The binder, a nanobody, covered a mostly helical surface on a NifU family protein from an unclassified Campylobacter. The patch spanned two helices, the N-terminal tail and a short loop, and mixed hydrophobic side chains with polar and charged ones. All structures and binding effects described here were computed, and none was measured.

Target sequence: MMIFSDEELIEPCLNVLKSKLHILHNDGGDLEFLGVKNGVVYIKLLGACHGCAAANTTLKLGLERALKEQIDSNISLINLEGGKEAFEKL

Starting nanobody: EVQLVESGGGQVETGGSLRLSCQASGSTFDLGQLAWFRQRPGKEREFVATILIEIDSLTYGSSVKGRFTISRDNAKSTVYLQMNSLKPEDTAVYYCYAFANYRESWGQGTQVTVSS

Here is the predicted structure of the unmutated complex.
């Protein structure tokens, strides 16, 4: 059972993701926060990560683990390549 | 497991202030989050305020923002809720909440009653 509503999750999730941004920036990457729906946090990974899908998957899983550890174990995170436009059609 | 005991509830006049305390004990080594929820008469339990411990991030529910302040004392494993400018709609049972090791824990609640 989700303890927090999607609206309530926005600020805590954003703050956890912000706390990890320097890791992304050190690798030449960034992220765009798109929103939260049904306990799922949507982001778009940006920048010239150094070329491999495995590195992006590892980064996504690390961000998801931070959310699950700090906020709620039922949170999941999706890298939505279509960005804001794709998020709005969900 | 984490055990939570709330205190500080009571009756107060509209416009008044009250400070709730919650003492955490047991397996508190890995606390990730401490929070307050409330249940108003006839309503579902709702979010009031939280601290994400690792990053010291505070978040408030929209109905209490600017009036309530969450804080903690690491030395005592205690979280506080300072409630100012209280209104009759703040009347509720207030519950302490902890999130640690992927598990949630709840206190038994403390009654706050705001009279006109």
């Amino acid at each position: 059972m989700m303890i927090f509503s999607d609206e309530e999750l926005i600020e805590p999730c954003l703050n956890v993701l912000k706390s990890k941004l320097h890791i992304l920036h050190n690798d030449g990457g960034d992220l765009e926060f798109l929103g939260v729906k049904n306990g799922v946090v949507y982001i778009k990974l940006l920048g010239a990560c150094h070329g491999c899908a495995a590195a992006n998957t590892t980064l996504k899983l690390g961000l998801e683990r931070a959310l699950k550890e700090q906020i709620d174990s039922n949170i999941s995170l999706i890298n939505l390549e279509g960005g804001k436009e794709a998020f709005e059609k969900l | 497991e984490v055990q939570l005991v709330e205190s500080g509830g009571g009756q107060v006049e509209t416009g008044g202030s009250l400070r709730l305390s919650c003492q955490a004990s047991g397996s508190t080594f890995d606390l990730g989050q401490l929070a307050w929820f409330r249940q108003r008469p006839g309503k579902e339990r709702e979010f009031v305020a939280t601290i994400l411990i690792e990053i010291d991030s505070l978040t408030y529910g929209s109905s209490v923002k600017g009036r309530f302040t969450i804080s903690r004392d690491n030395a005592k494993s205690t979280v506080y809720l300072q409630m100012n400018s209280l209104k009759p709609e703040d009347t509720a049972v207030y519950y302490c909440y902890a999130f640690a090791n992927y598990r949630e824990s709840w206190g038994q609640g403390t009654q706050v009653t705001v009279s006109s």

Numbering runs sequentially along each chain and follows no antibody scheme. Every mutation was made in the binder, and each variant was compared with the current lead, which at first was the starting design.

## Variant 1: position 99

Phenylalanine 99, in CDR3, was changed to arginine. Its ring had lain along the target from Glu69 to Ser73, where a helix runs into a loop. The variant ranked lower and was set aside. Arginine hydrogen-bonded to the target's Lys68 backbone but gave up packing on Glu69 and Gln70, and the binder's Glu104 lost the target's Ile3. A charged tip was probably a poor exchange for a hydrophobic surface.

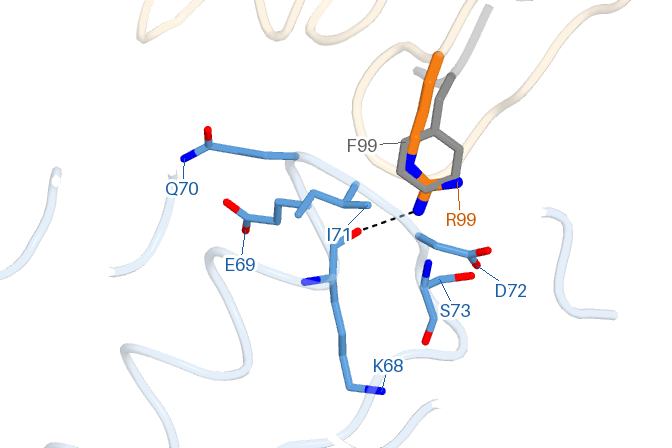
Phenylalanine 99 to arginine beside target Lys68 to Ser73, with the old side chain gray, the new one orange and the target blue. Dashes in these pictures mark polar contacts in a single prediction; the description keeps to bonds found in a majority of the models.

## Variant 2: position 33

In CDR1, glutamine 33 became leucine. The glutamine had packed on the target's Phe4 and hydrogen-bonded to the backbone of Gln70 and Ile71. The mutation was predicted to be neutral and was not kept. Leucine packed on Phe4 and Ile71, while the binder's Leu52 lost Ile71. Hydrophobic contact may have offset the missing hydrogen bonds.

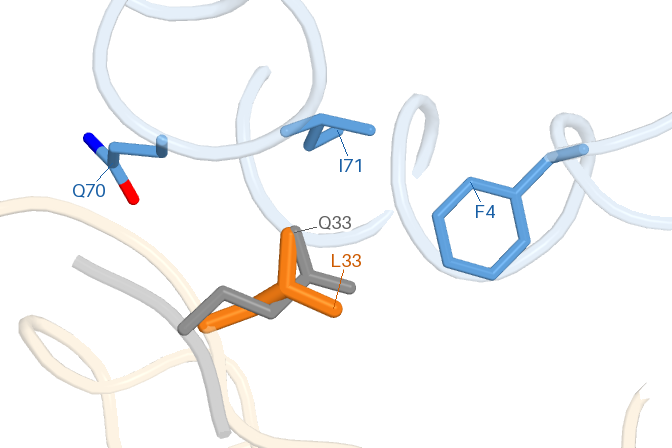
Glutamine 33 to leucine, with target Phe4, Gln70 and Ile71.

## Variant 3: position 52

Leucine 52 to methionine altered a CDR2 residue that rested against the target's Pro12 and Ile71. This variant underperformed by a wide margin in silico. Its binding arrangement could not be modelled reliably, so any explanation is tentative: a compact, branched side chain may fit between those residues better than a longer, flexible one.

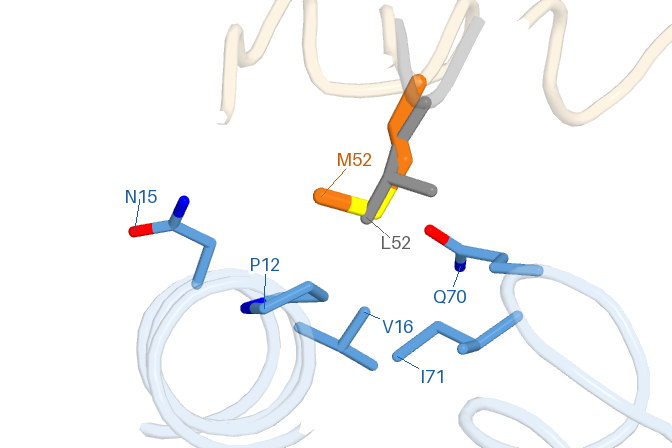
Leucine 52 to methionine, with target Pro12, Asn15, Val16, Gln70 and Ile71.

## Variant 4: position 102

Tyrosine 102 of CDR3 was replaced by aspartate. It had packed on the target's Lys68, Glu69 and Ser73 and hydrogen-bonded to Glu69. The result was inferior by the score. Aspartate only grazed Ser73, and bringing a negative charge toward Glu69 may have been unfavorable.

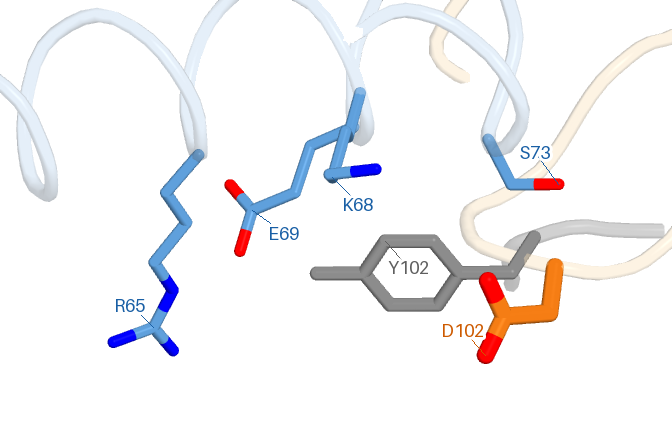
Tyrosine 102 to aspartate, with target Arg65, Lys68, Glu69 and Ser73.

## Variant 5: position 104

Glutamate 104, a CDR3 residue lying against the target's Ile3, was mutated to glutamine. The variant outperformed the current lead in silico and replaced it. Glutamine touched Ile3 just as glutamate had, so the contacts did not explain the gain. The two are nearly the same shape, which suggests that removing a negative charge near the target's Asp72 helped.

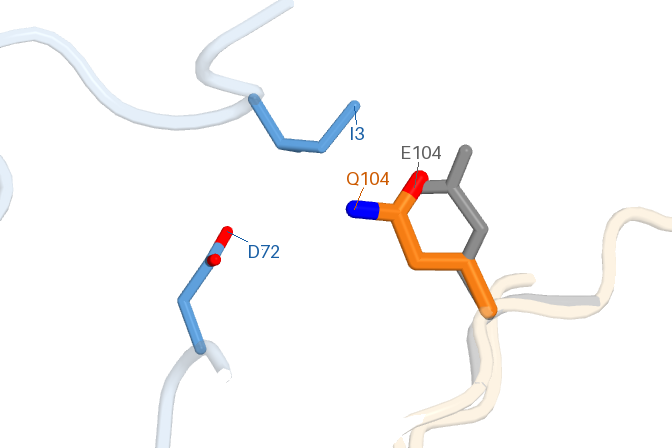
Glutamate 104 to glutamine, with target Ile3 and Asp72.

## Variant 6: position 102

With Gln104 in place, tyrosine 102 was changed to leucine, removing the ring that met the target's Lys68, Glu69 and Ser73 and the hydrogen bond to Glu69. The mutation was predicted to be strongly deleterious. Leucine still packed on Glu69 and Ser73, and the binder's Lys65 gained a salt bridge to the target's Glu11. A branched hydrocarbon may suit this polar spot badly, though the contacts hardly accounted for so large a drop.

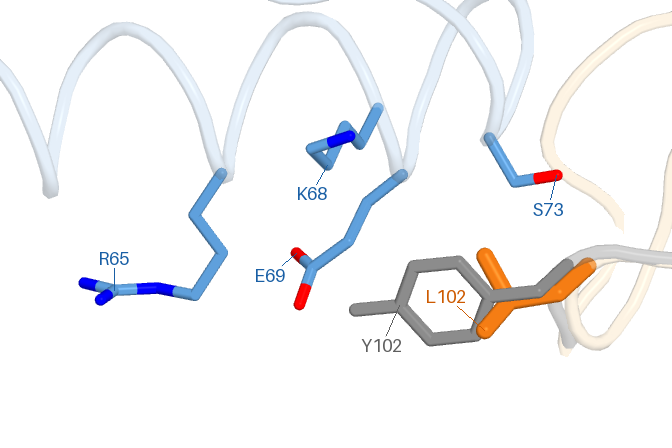
Tyrosine 102 to leucine, with target Arg65, Lys68, Glu69 and Ser73.

## Variant 7: position 99

Phenylalanine 99 to glycine removed the whole side chain that covered the target from Glu69 to Ser73. The variant ranked far lower, and no trustworthy model of its complex emerged. Glycine would be expected to leave a gap and make CDR3 more flexible, and either could have contributed.

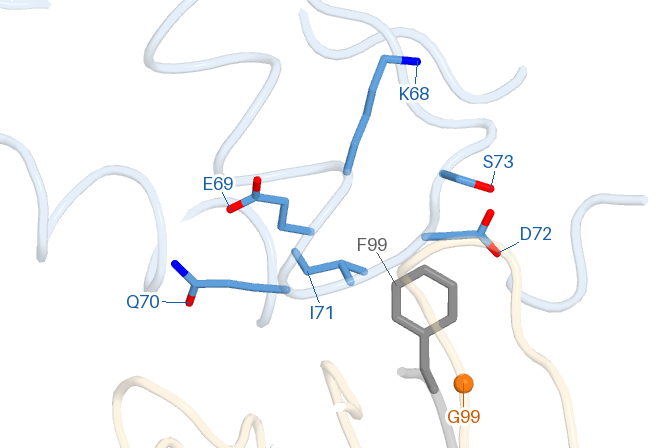
Phenylalanine 99 to glycine, with target Lys68 to Ser73.

## Variant 8: position 54

Glutamate 54 in CDR2, which packed on and hydrogen-bonded to the target's Gln70, became tyrosine. The ranking was essentially unchanged, and the current lead stayed. Tyrosine packed on Glu69 and Gln70 without the hydrogen bond. The binder's Gln33 also lost the target's Phe4, and its Tyr102 lost the bond to Glu69. Gains and losses apparently cancelled.

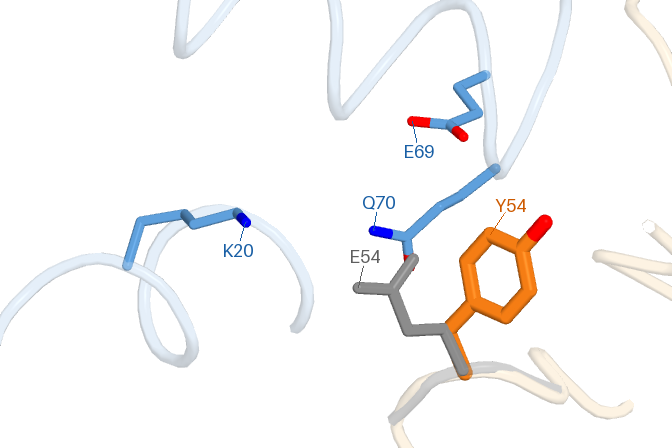
Glutamate 54 to tyrosine, with target Lys20, Glu69 and Gln70.

## Variant 9: position 32

Glycine 32 of CDR1, which only brushed the target's Glu69 and Gln70, was mutated to alanine. This variant was superior by the score and became the current lead, carrying both Ala32 and Gln104. Alanine packed on Gln70, although the binder's Gln33 lost contact with the target's Phe4. The added methyl group probably filled a small gap, and may also have steadied the loop.

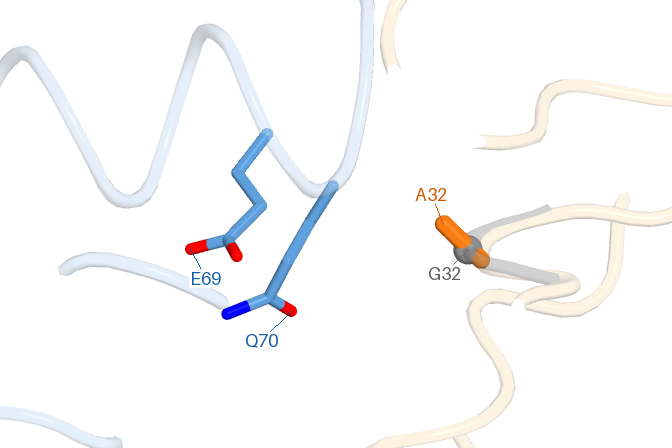
Glycine 32 to alanine, with target Glu69 and Gln70.

## Variant 10: position 32

Alanine 32, now resting on the target's Gln70, was enlarged to histidine. The variant ranked about level and was not adopted. Histidine reached Glu69 as well as Gln70, but the binder's Asp30 and Glu54 both came close to the target's Glu69. Repulsion among these acids may have offset the extra packing.

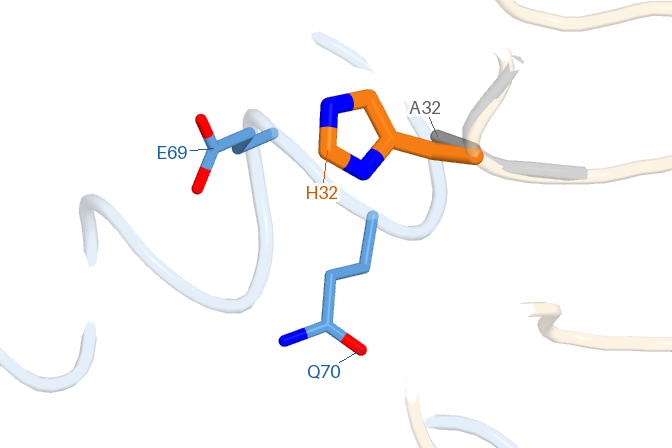
Alanine 32 to histidine, with target Glu69 and Gln70.

## Variant 11: position 30

Aspartate 30 to serine changed a CDR1 residue with no persistent contact to the target. The predicted effect was neutral, so aspartate remained. Serine made no lasting contact either. Removing an acid probably matters little when it stays clear of the target.

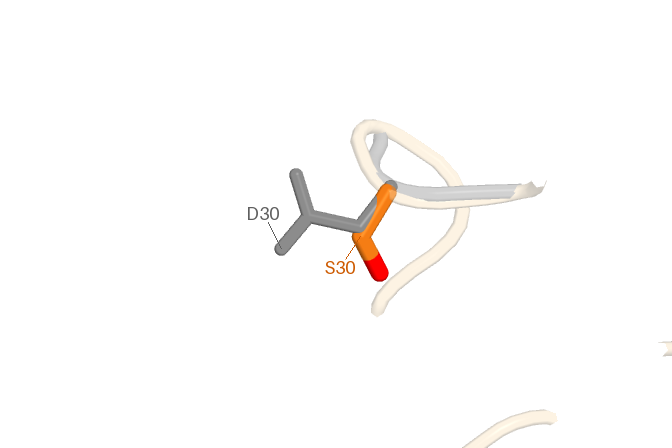
Aspartate 30 to serine, with no target residue near enough to be drawn.

## Variant 12: position 102

Tyrosine 102 was cut back to alanine. In the current lead it packed on the target's Lys68, Glu69 and Ser73, without the earlier hydrogen bond. The variant performed comparably in silico and was not kept. Alanine scarcely reached Ser73, and the binder's Lys65 formed a salt bridge with the target's Glu11.

That bridge had also appeared with leucine, so it could not by itself explain the tolerance. Perhaps an ill-suited side chain cost more here than a nearly empty site, although aspartate and leucine were tested in earlier leads.

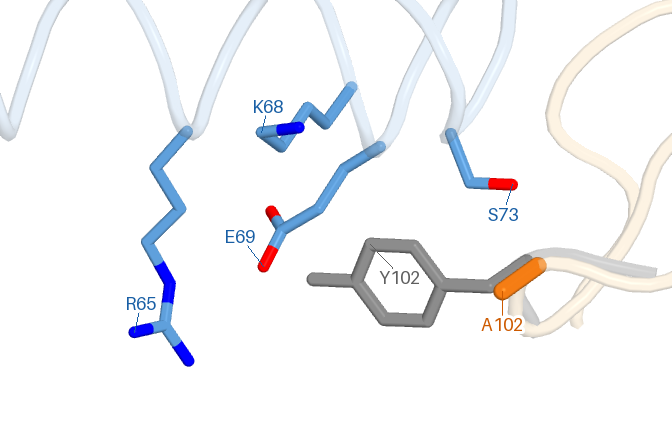
Tyrosine 102 to alanine, with target Arg65, Lys68, Glu69 and Ser73.

## Variant 13: position 59

In CDR2, threonine 59 was replaced by methionine. It had sat against Glu11 and Pro12 on the target's first helix. The mutation was predicted to be deleterious. Methionine touched the same residues, leaving the reason unclear, but its longer chain may have sacrificed freedom of motion without finding a new partner.

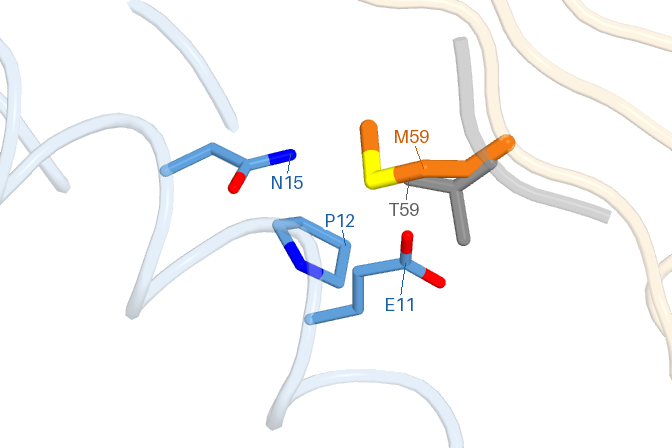
Threonine 59 to methionine, with target Glu11, Pro12 and Asn15.

## Variant 14: position 104

Glutamine 104, which in the current lead hydrogen-bonded to the backbone of the target's Met1, became arginine. The two designs were equivalent by the score, and glutamine stayed. Arginine kept that bond, packed on Ile3 and formed a salt bridge with Asp72. Exposed salt bridges often yield little because both charges must shed water. Avoiding a negative charge seemed to matter more than supplying a positive one.

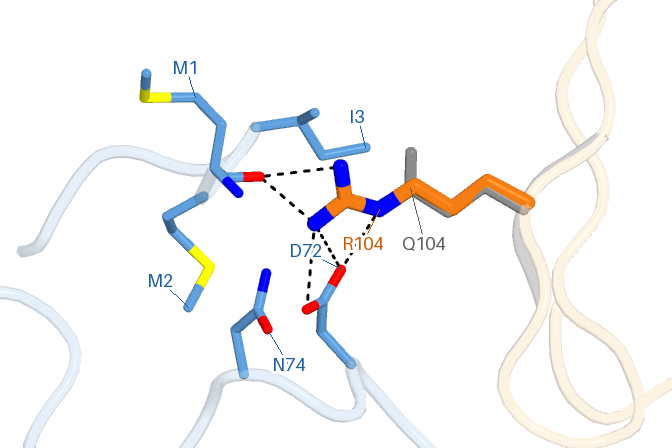
Glutamine 104 to arginine, with target Met1, Met2, Ile3, Asp72 and Asn74.

## Variant 15: position 99

Phenylalanine 99 was changed to isoleucine, replacing the ring that spanned the target's Glu69 to Ser73. The variant underperformed in silico. Isoleucine made only glancing contact with Glu69 and Ile71. The binder's Ala32 lost the target's Gln70, its Gln104 lost the bond to Met1, and its Glu54 approached the like-charged Glu69. A side chain that branches right beside the backbone may have been unable to settle onto this surface.

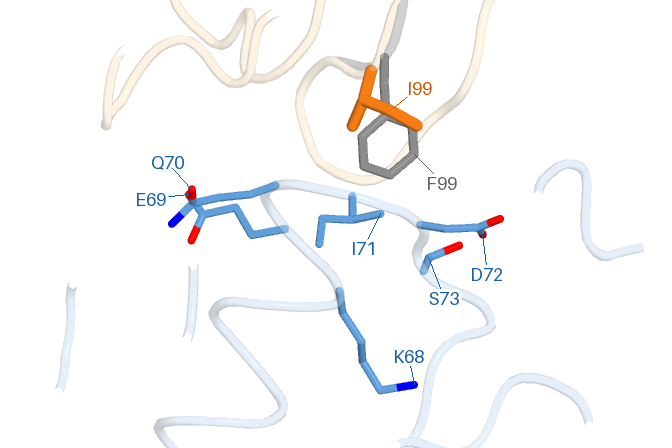
Phenylalanine 99 to isoleucine, with target Lys68 to Ser73.

## Variant 16: position 54

Glutamate 54 to tyrosine was tried again, this time alongside Ala32. The glutamate still packed on and hydrogen-bonded to the target's Gln70. Once more the mutation was predicted to be neutral and was not retained. Tyrosine lay against Glu69 and Gln70, and the binder's Gln104 regained the target's Ile3. In both backgrounds, broader packing seemed a fair trade for the hydrogen bond.

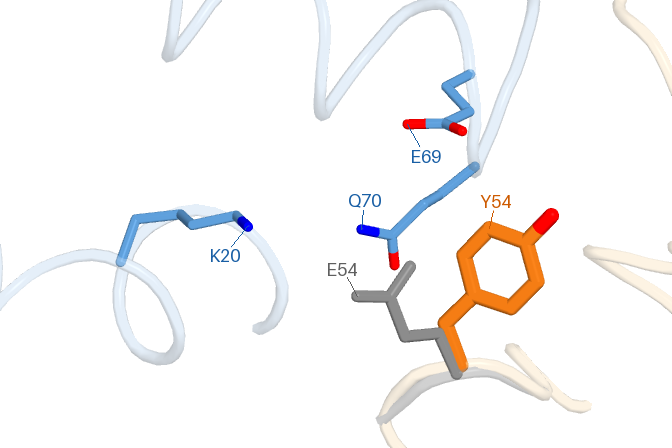
Glutamate 54 to tyrosine in the Ala32 background, with target Lys20, Glu69 and Gln70.

## Variant 17: position 33

Glutamine 33, hydrogen-bonded to the target backbone at Gln70 and Ile71, was mutated to tyrosine. The variant was markedly inferior by the score, and its placement on the target was too uncertain to interpret. Leucine had been tolerated without those bonds, so the bulk of the rigid ring was the likelier problem.

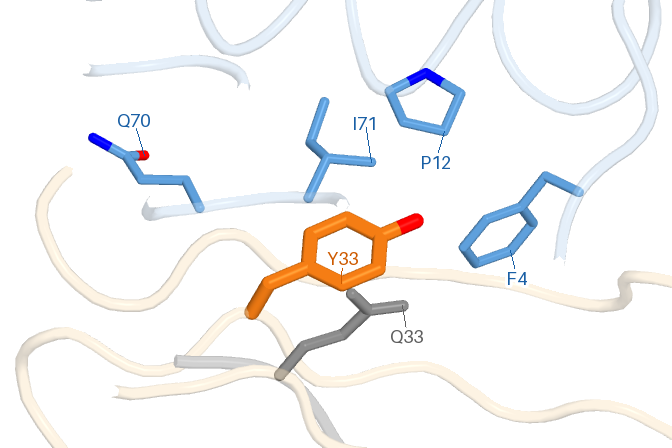
Glutamine 33 to tyrosine, with target Phe4, Pro12, Gln70 and Ile71.

## Variant 18: position 104

Glutamine 104 to histidine exchanged the side chain that bonded to the target's Met1 backbone. The variant ranked much the same, leaving the current lead in place. Histidine packed on Ile3 instead. The binder's Gln33 regained the target's Phe4, and its Phe47 gained a backbone hydrogen bond with Glu8. This again suggested that the position accepts varied polar side chains that lack a negative charge.

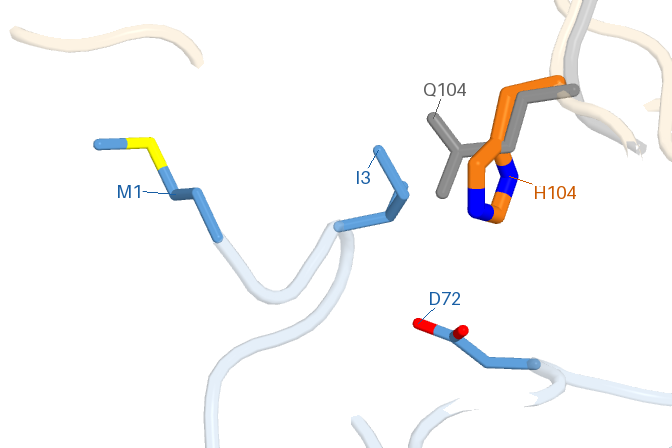
Glutamine 104 to histidine, with target Met1, Ile3 and Asp72.

## Variant 19: position 99

Phenylalanine 99, still covering the target from Glu69 to Ser73, became leucine. The mutation was predicted to be neutral and was not carried forward. Leucine packed on Gln70 and Ile71. As with isoleucine, the binder's Ala32 and Gln104 lost their contacts and its Glu54 neared the target's Glu69, so those shifts did not explain the difference between the two. Firm hydrophobic packing on Gln70 and Ile71 may be what counted, with aromaticity optional.

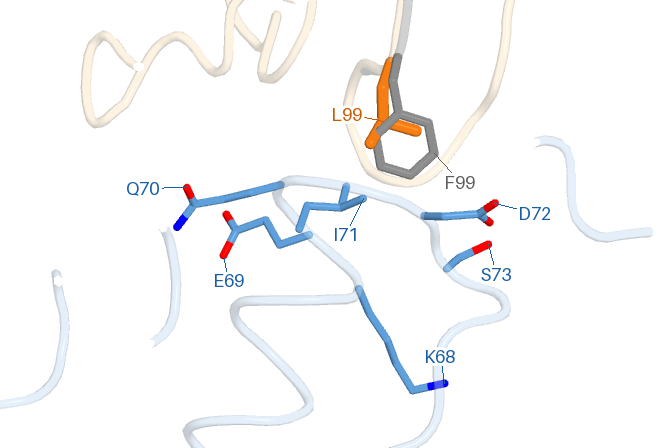
Phenylalanine 99 to leucine, with target Lys68 to Ser73.

## The resulting design

The best design overall carried two mutations, glutamate 104 to glutamine and glycine 32 to alanine. It ranked far higher than the starting nanobody, and its interface was predicted with confidence.

Final nanobody: EVQLVESGGGQVETGGSLRLSCQASGSTFDLAQLAWFRQRPGKEREFVATILIEIDSLTYGSSVKGRFTISRDNAKSTVYLQMNSLKPEDTAVYYCYAFANYRQSWGQGTQVTVSS

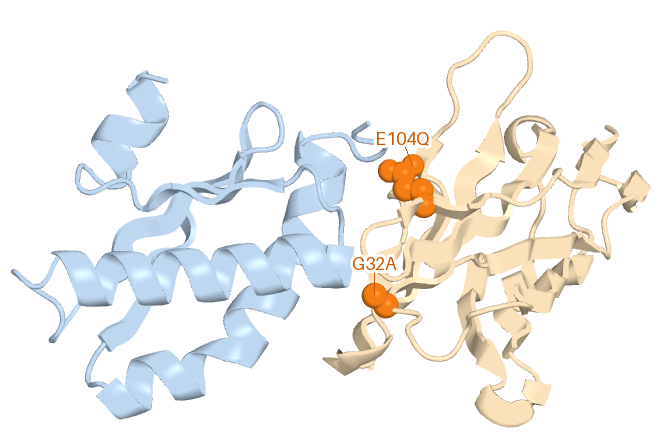
The whole final complex, with the target pale blue, the binder pale orange and the side chains that differ from the start as orange spheres.

## What the target wants from a binder

The predictions favored well-fitted hydrophobic side chains around the target's Ile71. Binder position 99 did best with phenylalanine or leucine, while isoleucine, arginine and especially glycine ranked lower. Leucine at 52 and threonine at 59, both against the target's Pro12, were preferred to methionine. Position 33 accepted glutamine or leucine but not a bulky tyrosine.

In the models, the binder's Phe37, Phe47, Tyr97 and Trp106 covered the target's N-terminal Ile3 and Phe4, while its Ile55 and Ser57 met the helix around Asn15. None of these was mutated, so their importance was inferred from contacts alone.

Near the target's Glu69 and Gln70, the predictions favored alanine over glycine at binder position 32, with no further gain from histidine. Position 54 took glutamate or tyrosine equally, and position 102 took tyrosine or alanine but fared poorly with aspartate or leucine. At 104, near the target's Asp72, glutamine, arginine and histidine served alike. The predictions argued for avoiding acids at 102 and 104, excess bulk at 33, and the loss of hydrophobic packing at 99.